The starting design was a 71-residue helical minibinder set against a gamma-glutamylaminecyclotransferase-like protein from Veneridae.

Target sequence: MAETLYMVFMYGTLKKGQPNEYFMNSLPCVEFLGLAETCKKYPLIINRDQWNLPMLLNREEKGKAVKGEVYQVNDDSLKELDRFEGHPEFYERTEIEVELIKDSKVVRCWTYFIKDFKEDVQQEYLSHYDSTGDHGLEYDQRENDEHPSQS

Starting binder: SEAERVLEILERAADPASEGRSARPSLRELEALGLPTEEETKDYIRSIRNRVVKHRAKLAWARYFIALANQ

In silico complex, binder last:
């Protein structure tokens, strides 16, 4: 039987070169399809109070068009992503439209929006996340990945 | 494992389908883990060695903190 495949849009720490890329590489069935930008605007912010975690808010047409990466995954890989992102408790997976940079094709992708975050002050909205970008809010990744020689 | 137990407590507290006391860890649960302050809780989460468990604990705490701030 044909395996169902899903497109997912990653905007944060799971992207190539970002702190949690290792998890994307660990997925049992994943293919990078290319760079993309959201068709609509969404707020992408860095939560300074919680690990400098990048968060995407489901506030359509607020913020900017968000740059990210599109992957194709099977059902098992999507389940692993949901578990990693704490869906549905912490992030809510929602379909959006993104435009692939390579060929300008619009595709529907799942992405992860933070649930119930209340904006009470206008924050800097990003179009692109880079943990080591010039914002100075590097993701808190003092990680020992079960290797005792790192701090 | 203790790290997985911490994650379970935080995930339960952050679950929006949970209501009342089941949505938040009890004071006894936090005290049993020795996590009485935000800073101490964050330091404990940073000490978790399994990267996947640590990441999920970070998200659970972020959600829990957001819920606290919304009260």
């Amino acid at each position: 039987m044909a395996e169902t495949l899903y497109m997912v849009f990653m905007y944060g720490t799971l992207k190539k070169g970002q702190p949690n890329e290792y998890f994307m590489n660990s997925l049992p069935c994943v293919e990078f399809l290319g760079l993309a930008e959201t068709c609509k605007k969404y707020p992408l912010i860095i939560n300074r109070d919680q690990w400098n975690l990048p968060m995407l808010l489901n506030r359509e047409e607020k913020g900017k068009a968000v740059k990210g990466e599109v992957y194709q995954v099977n059902d098992d890989s999507l389940k692993e992503l949901d578990r990693f992102e704490g869906h549905p408790e912490f992030y809510e997976r929602t379909e959006i439209e993104v435009e692939l940079i390579k060929d300008s094709k619009v595709v529907r992708c799942w992405t992860y929006f933070i649930k119930d975050f209340k904006e009470d002050v206008q924050q800097e909205y990003l179009s692109h996340y880079d943990s080591t970008g010039d914002h100075g809010l590097e993701y808190d990744q003092r990680e020992n990945d079960e290797h005792p020689s790192q701090s | 494992s203790e790290a997985e137990r911490v994650l379970e407590i935080l995930e339960r507290a952050a679950d929006p389908a949970s209501e009342g006391r089941s949505a938040r860890p009890s004071l006894r649960e936090l005290e049993a883990l020795g996590l009485p302050t935000e800073e101490e809780t964050k330091d404990y989460i940073r000490s978790i060695r399994n990267r996947v468990v640590k990441h999920r604990a970070k998200l659970a705490w972020a959600r829990y903190f957001i819920a606290l701030a919304n009260q």

The binder's fourth helix supplied most of the interface, running from target Tyr22 past Phe84 and Phe90 to Phe117. Its third helix lay against the target loop bearing Trp51, and binder Arg46 formed a salt bridge with target Asp140. Every structure and binding outcome here came from prediction, not measurement. Each variant placed substitutions in the incumbent, the best binder so far, and was compared with it.

## Variant 1: A60P

Binder Ala60, in the middle of helix 4, had no lasting contact with the target. The model's output for A60P was severely impaired binding, with no reliable placement of the binder. Proline lacks the amide hydrogen that a helix interior needs, so it probably distorted the main binding helix.

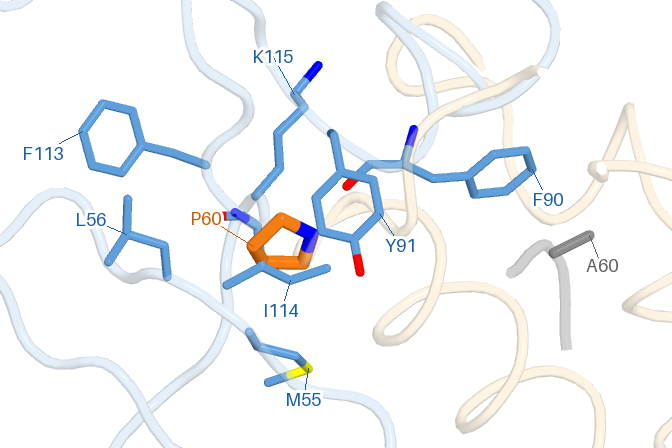
A60P laid onto the earlier pose, with the old side chain gray, the new one orange and target residues, including Phe90, Tyr91 and Ile114, blue. Only one of the repeated predictions is pictured each time, with dashes for its possible hydrogen bonds; some don't hold up in repeat predictions, and the text doesn't count them.

## Variant 2: R51Y

Binder Arg51, at the start of helix 4, rested against target Tyr22 and Asp145. With R51Y installed, the design was predicted to be a far inferior binder. No dependable complex emerged; a bulky, rigid ring may have fitted poorly where arginine could bend.

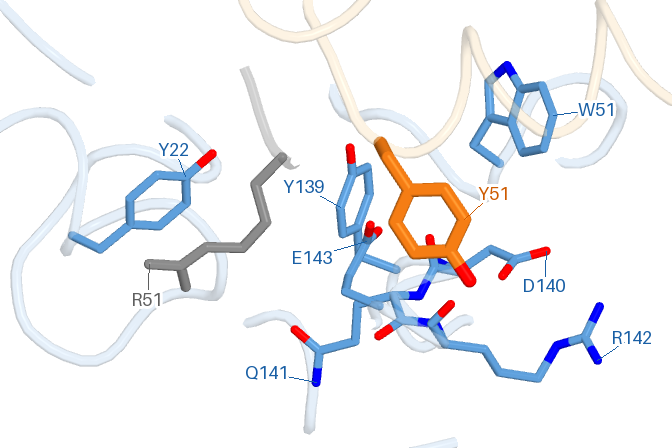
R51Y superimposed on the earlier pose, with target Tyr22, Trp51 and Tyr139 through Glu143.

## Variant 3: R51Q/R63A

This pair replaced binder Arg51 and Arg63, the latter of which touched target Phe90 and hydrogen-bonded to the target backbone at Glu89 and Lys115. When R51Q/R63A was introduced, predicted binding was greatly weakened. The binder's position became uncertain. Removing two positive charges near acidic target residues may have mattered, but neither substitution could be blamed alone.

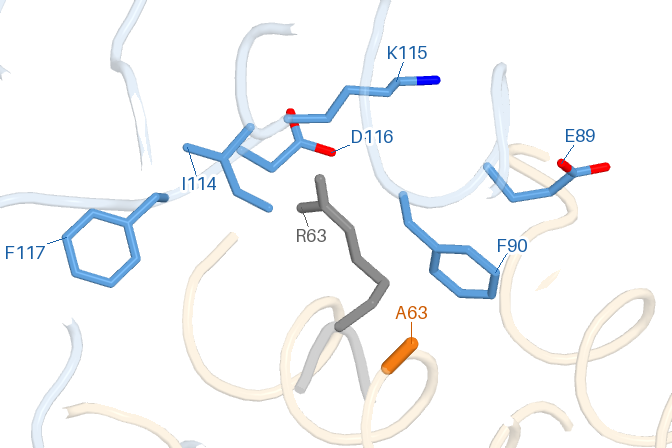
R63A laid onto the earlier pose, with target Glu89, Phe90 and Ile114 through Phe117.

## Variant 4: V52A

Binder Val52, early in helix 4, sat against target Phe23 and Phe84. For V52A, the model returned improved binding, and this variant became the incumbent. Ala52 made no consistent target contact. Binder Arg46 gained target Arg142, while binder Arg56 and Leu59 lost their packing against target Arg83 and Leu53, respectively. These shifts did not clearly explain the gain; alanine's stronger preference for helices may have contributed.

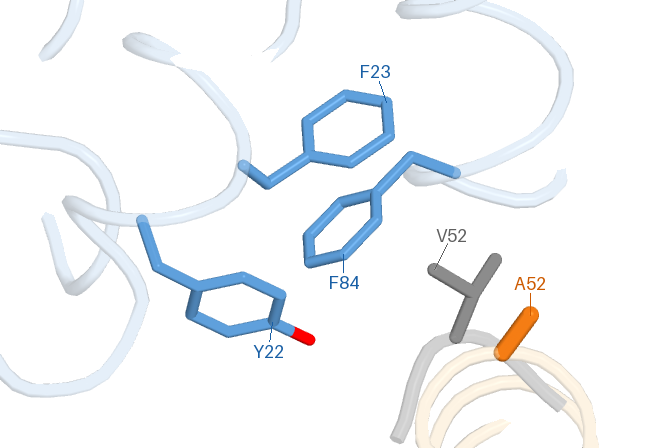
V52A beside target Tyr22, Phe23 and Phe84.

## Variant 5: F65V

Binder Phe65, late in helix 4, only grazed target Gln50. With F65V installed, the design was computed to be an equivalent binder, and the incumbent stayed. Val65 packed against target Gln50, which also gained a hydrogen bond from binder Glu38. The aromatic ring appeared dispensable.

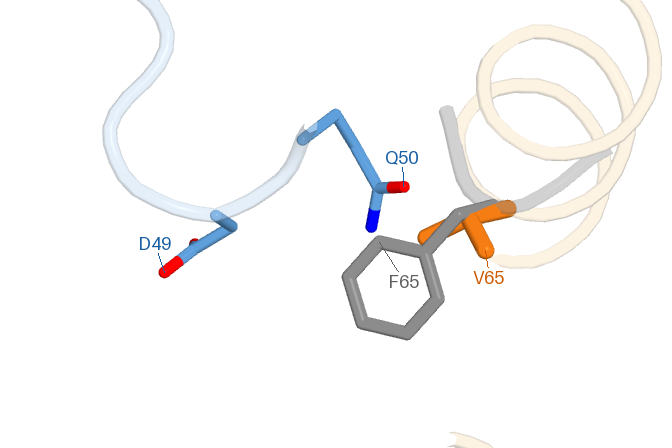
F65V with target Asp49 and Gln50.

## Variant 6: I45L/I66M

Binder Ile45 in helix 3 leaned on target Trp51, and binder Ile66 in helix 4 on target Phe117. When I45L/I66M entered the incumbent, modelled binding fell sharply. Leu45 kept its tryptophan contact and Met66 reached target Met55, Phe90, Ile114 and Phe117, although binder Trp61 lost its hydrogen bond to target Gln50. The contacts did not explain so large a drop, a reminder that touching more residues need not mean fitting better.

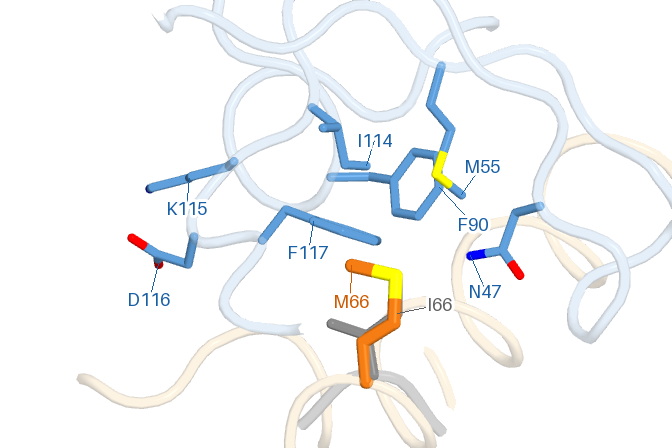
I66M among target residues including Met55, Phe90, Ile114 and Phe117.

## Variant 7: I45R

Here binder Ile45, the neighbor of target Trp51, was changed alone. The prediction for I45R was badly impaired binding, without a trustworthy bound arrangement. A long, charged side chain probably made a poor replacement for compact hydrocarbon against the indole ring.

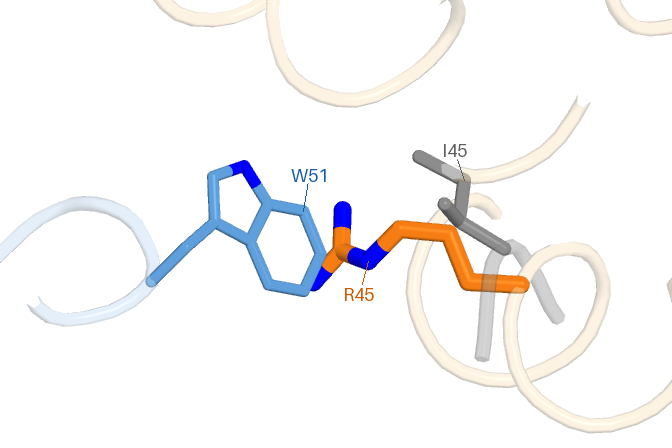
R63's helix-3 counterpart aside, I45R is shown laid onto the earlier pose beside target Trp51.

## Variant 8: R63N

In the incumbent, binder Arg63 lay across target Glu89 and Phe90. Carrying R63N, the design was predicted to be an inferior binder. Asn63 still met target Phe90 but no longer Glu89, and a new hydrogen bond from binder His55 to target Tyr139 did not compensate. Arginine's reach and charge likely suited this acidic loop.

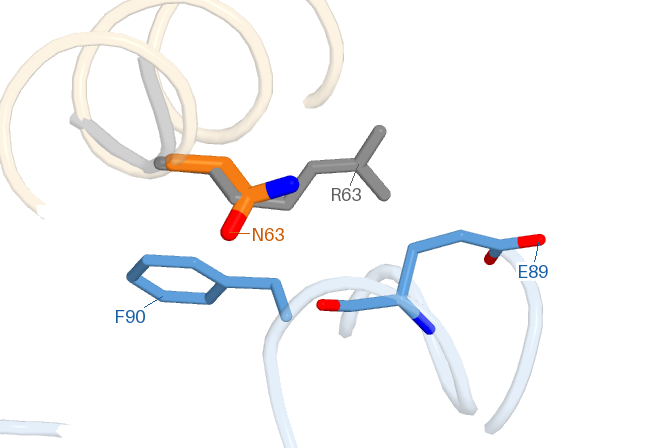
R63N next to target Glu89 and Phe90.

## Variant 9: K58E/L59N

Binder Lys58 packed against target Trp51, bonded to it through its own backbone, and hydrogen-bonded to the backbone of target Asp140. Binder Leu59 touched target Glu85 and Phe90. Introducing K58E/L59N left predicted binding essentially unchanged, and the pair was not kept.

Glu58 preserved both tryptophan contacts and traded target Asp140 for a hydrogen bond to Tyr139. Asn59 retained target Phe90 and bonded to the backbone of Phe84. The new polar contacts may have offset those lost.

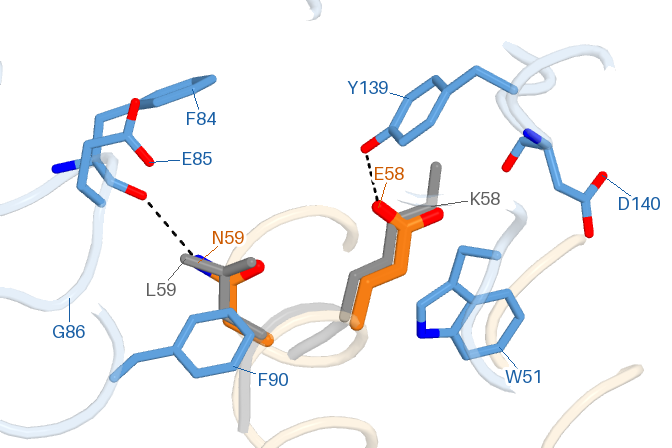
K58E/L59N with target residues including Trp51, Phe84, Phe90 and Tyr139.

## Variant 10: N50D/R63Q

Binder Asn50, in the loop before helix 4, had no regular target partner, whereas binder Arg63 contacted target Glu89 and Phe90. The model reported heavily impaired binding for N50D/R63Q and could not place the binder with confidence. Losing the arginine probably contributed, and the added negative charge may have compounded it, but the effects were not separated.

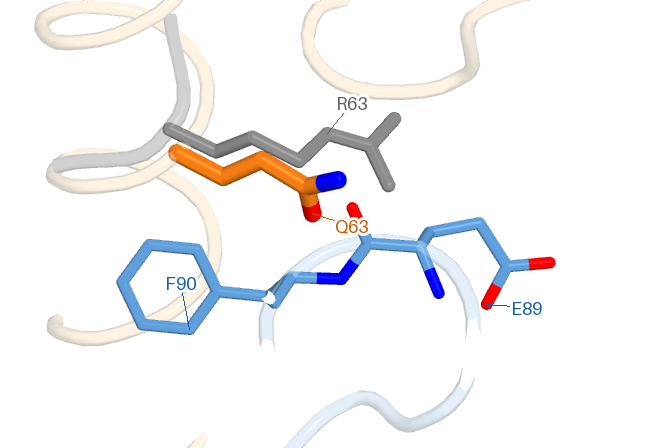
R63Q with target Glu89 and Phe90.

## Variant 11: F65L

This substitution returned to binder Phe65 and its light contact with target Gln50. With F65L in place, the binder was expected to perform about equally, so the incumbent remained. Leu65 settled against target Gln50; binder His55 gained a hydrogen bond to target Tyr139, while binder Trp61 lost its bond to target Gln50. As with valine, a smaller nonpolar group seemed sufficient.

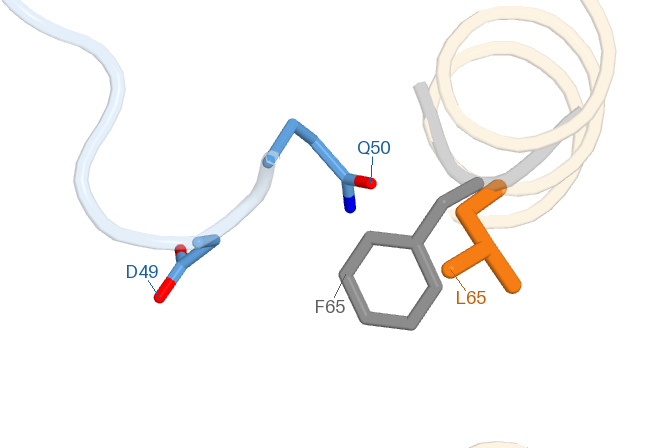
F65L beside target Asp49 and Gln50.

## Variant 12: K58R/N70A

Binder Lys58 engaged target Trp51 and Asp140. Binder Asn70, near the end of helix 4, hydrogen-bonded to the backbone of target Asp116 and touched Lys118. When K58R/N70A was introduced, computed binding was weakened.

Arg58 held on to target Trp51 and added a hydrogen bond to Tyr139 and a salt bridge with Asp140, but Ala70 merely brushed target Lys118. Losing the bond at the helix end may have outweighed those additions, though neither substitution was tested alone.

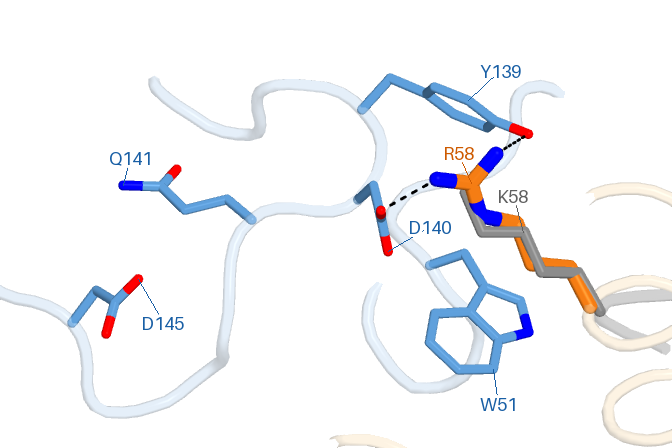
K58R with target residues including Trp51, Tyr139 and Asp140.

## Variant 13: R56Q

Binder Arg56 in helix 4 sat near another positive charge, target Arg83. The model's output for R56Q was virtually unaltered binding, and it was not carried forward. Gln56 hydrogen-bonded to the backbone of target Arg83, and binder Lys58 to target Tyr139. The apparent repulsion had perhaps cost little, since flexible arginines can turn apart.

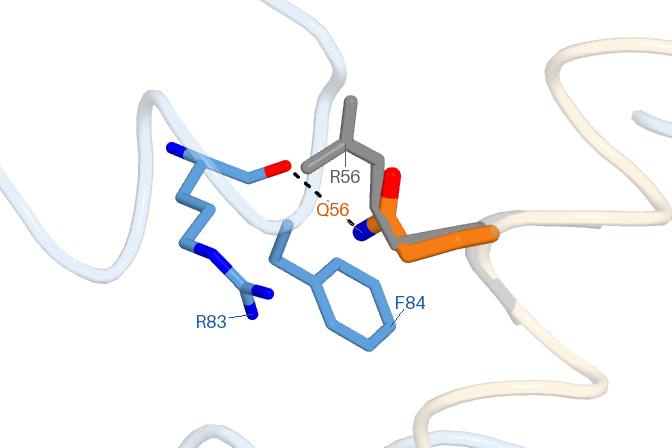
R56Q near target Arg83 and Phe84.

## Variant 14: R63A

Binder Arg63, spanning target Glu89 and Phe90, was now cut back to a methyl group with no accompanying change. With R63A installed, the design was modelled as a poorer binder. Ala63 kept only target Phe90, although binder His55 gained hydrogen bonds to target Asn20 and Tyr139. This echoed R63N, again suggesting that a long, positive side chain was useful here.

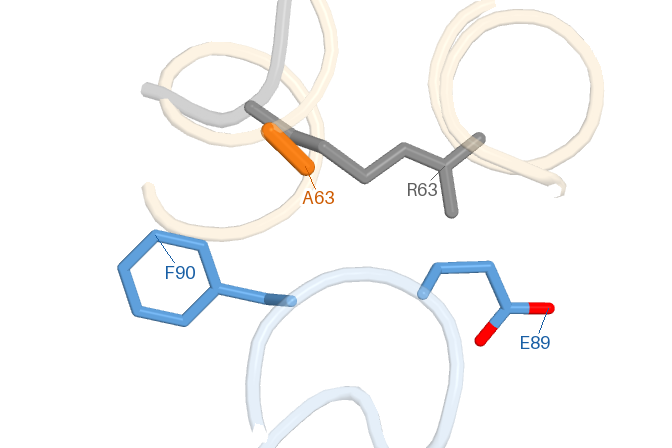
R63A alongside target Glu89 and Phe90.

## Variant 15: K58S/I66V

Binder Lys58 contacted target Trp51 and Asp140, and binder Ile66 contacted target Phe117. When K58S/I66V was made in the incumbent, predicted binding was much weaker, and no convincing complex formed. Shortening both side chains may have stripped packing from two separate patches at once.

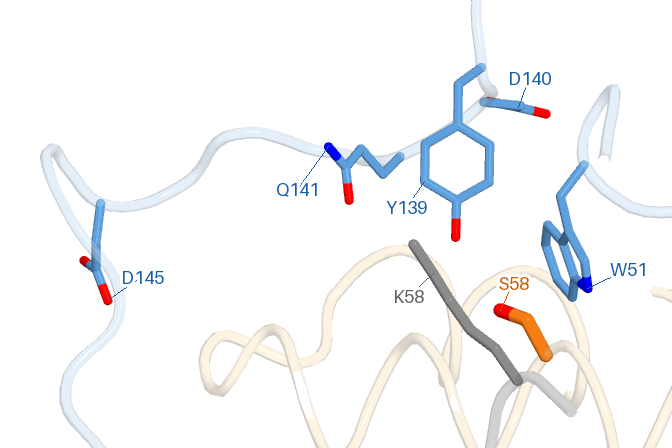
K58S with target residues including Trp51, Tyr139 and Asp140.

## Variant 16: R51P/W61L

Binder Arg51 rested on target Tyr22, while binder Trp61 hydrogen-bonded to target Gln50 and packed against target Trp51. For R51P/W61L, the model gave improved binding, and the pair joined V52A in a new incumbent.

Pro51 stayed on target Tyr22, and Leu61 only skimmed its predecessor's partners. Binder Arg46 gained packing and a backbone-to-backbone hydrogen bond with target Asn144, and binder Lys58 bonded to target Tyr139. Proline is often comfortable at the start of a helix, unlike the interior site of A60P, and may have steadied this junction. Either substitution, or both, could have produced the gain.

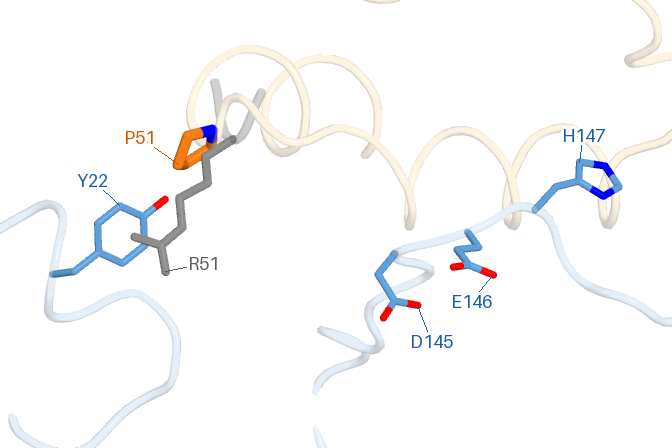
R51P with target Tyr22, Asp145, Glu146 and His147.

## Variant 17: E11Q/F65E

Binder Glu11 in helix 1 made no persistent target contact, and binder Phe65 now packed against target Gln50. With E11Q/F65E installed, the design was predicted to be a much poorer binder. Gln11 remained unengaged, and Glu65 touched and hydrogen-bonded to target Gln50, but target Asn144 lost its backbone bond to binder Arg46 and its contact with binder Ser47. A carboxylate near target Asp49 may have been unfavorable, though an effect of E11Q could not be excluded.

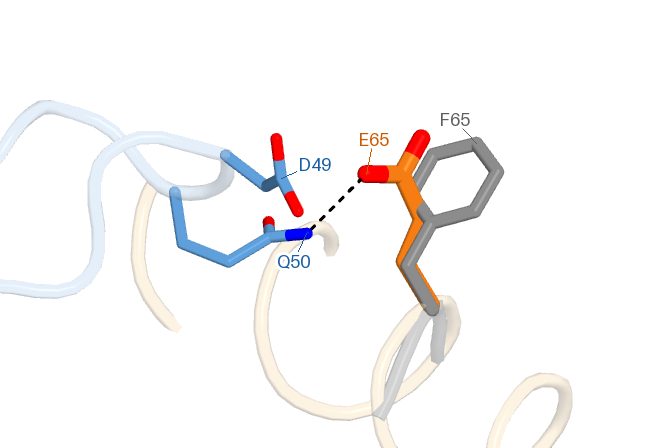
F65E next to target Asp49 and Gln50.

## The final design and what the predictions favored

The best design overall carried R51P/V52A/W61L. It was predicted to bind far better than the start, with a confidently modelled interface.

Final binder: SEAERVLEILERAADPASEGRSARPSLRELEALGLPTEEETKDYIRSIRNPAVKHRAKLALARYFIALANQ

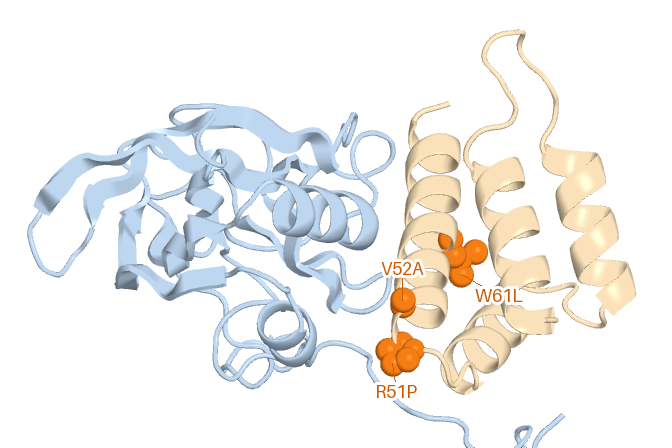
The whole final complex, with the target pale blue, the binder pale orange and the side chains changed by R51P/V52A/W61L as orange spheres.

The predictions favored a binder that surrounded target Trp51 with hydrocarbon, supplied by Ile45 and the long side chains of Lys42, Arg46 and Lys58. Binder Arg46 also tied into the target loop at Asp140 and Asn144. Along helix 4, binder His55 met target Phe84, while binder Leu59, Ala62 and Ile66 covered target Phe90, with Ile66 extending to target Ile114 and Phe117. Arginine was preferred at binder position 63, beside target Glu89, and binder Asn70 offered a hydrogen bond to the backbone of target Asp116.

Alanine was favored over valine at binder position 52, and Pro51 and Leu61 were favored as a pair. The binder tolerated smaller nonpolar residues at 65, glutamine at 56, and Glu58 together with Asn59. The predictions argued against proline in the middle of helix 4, tyrosine at 51, arginine at 45 and shorter side chains at 63. Less certainly, because the evidence came from paired substitutions, they also disfavored serine at 58, glutamate at 65 and replacing Ile66 or Asn70.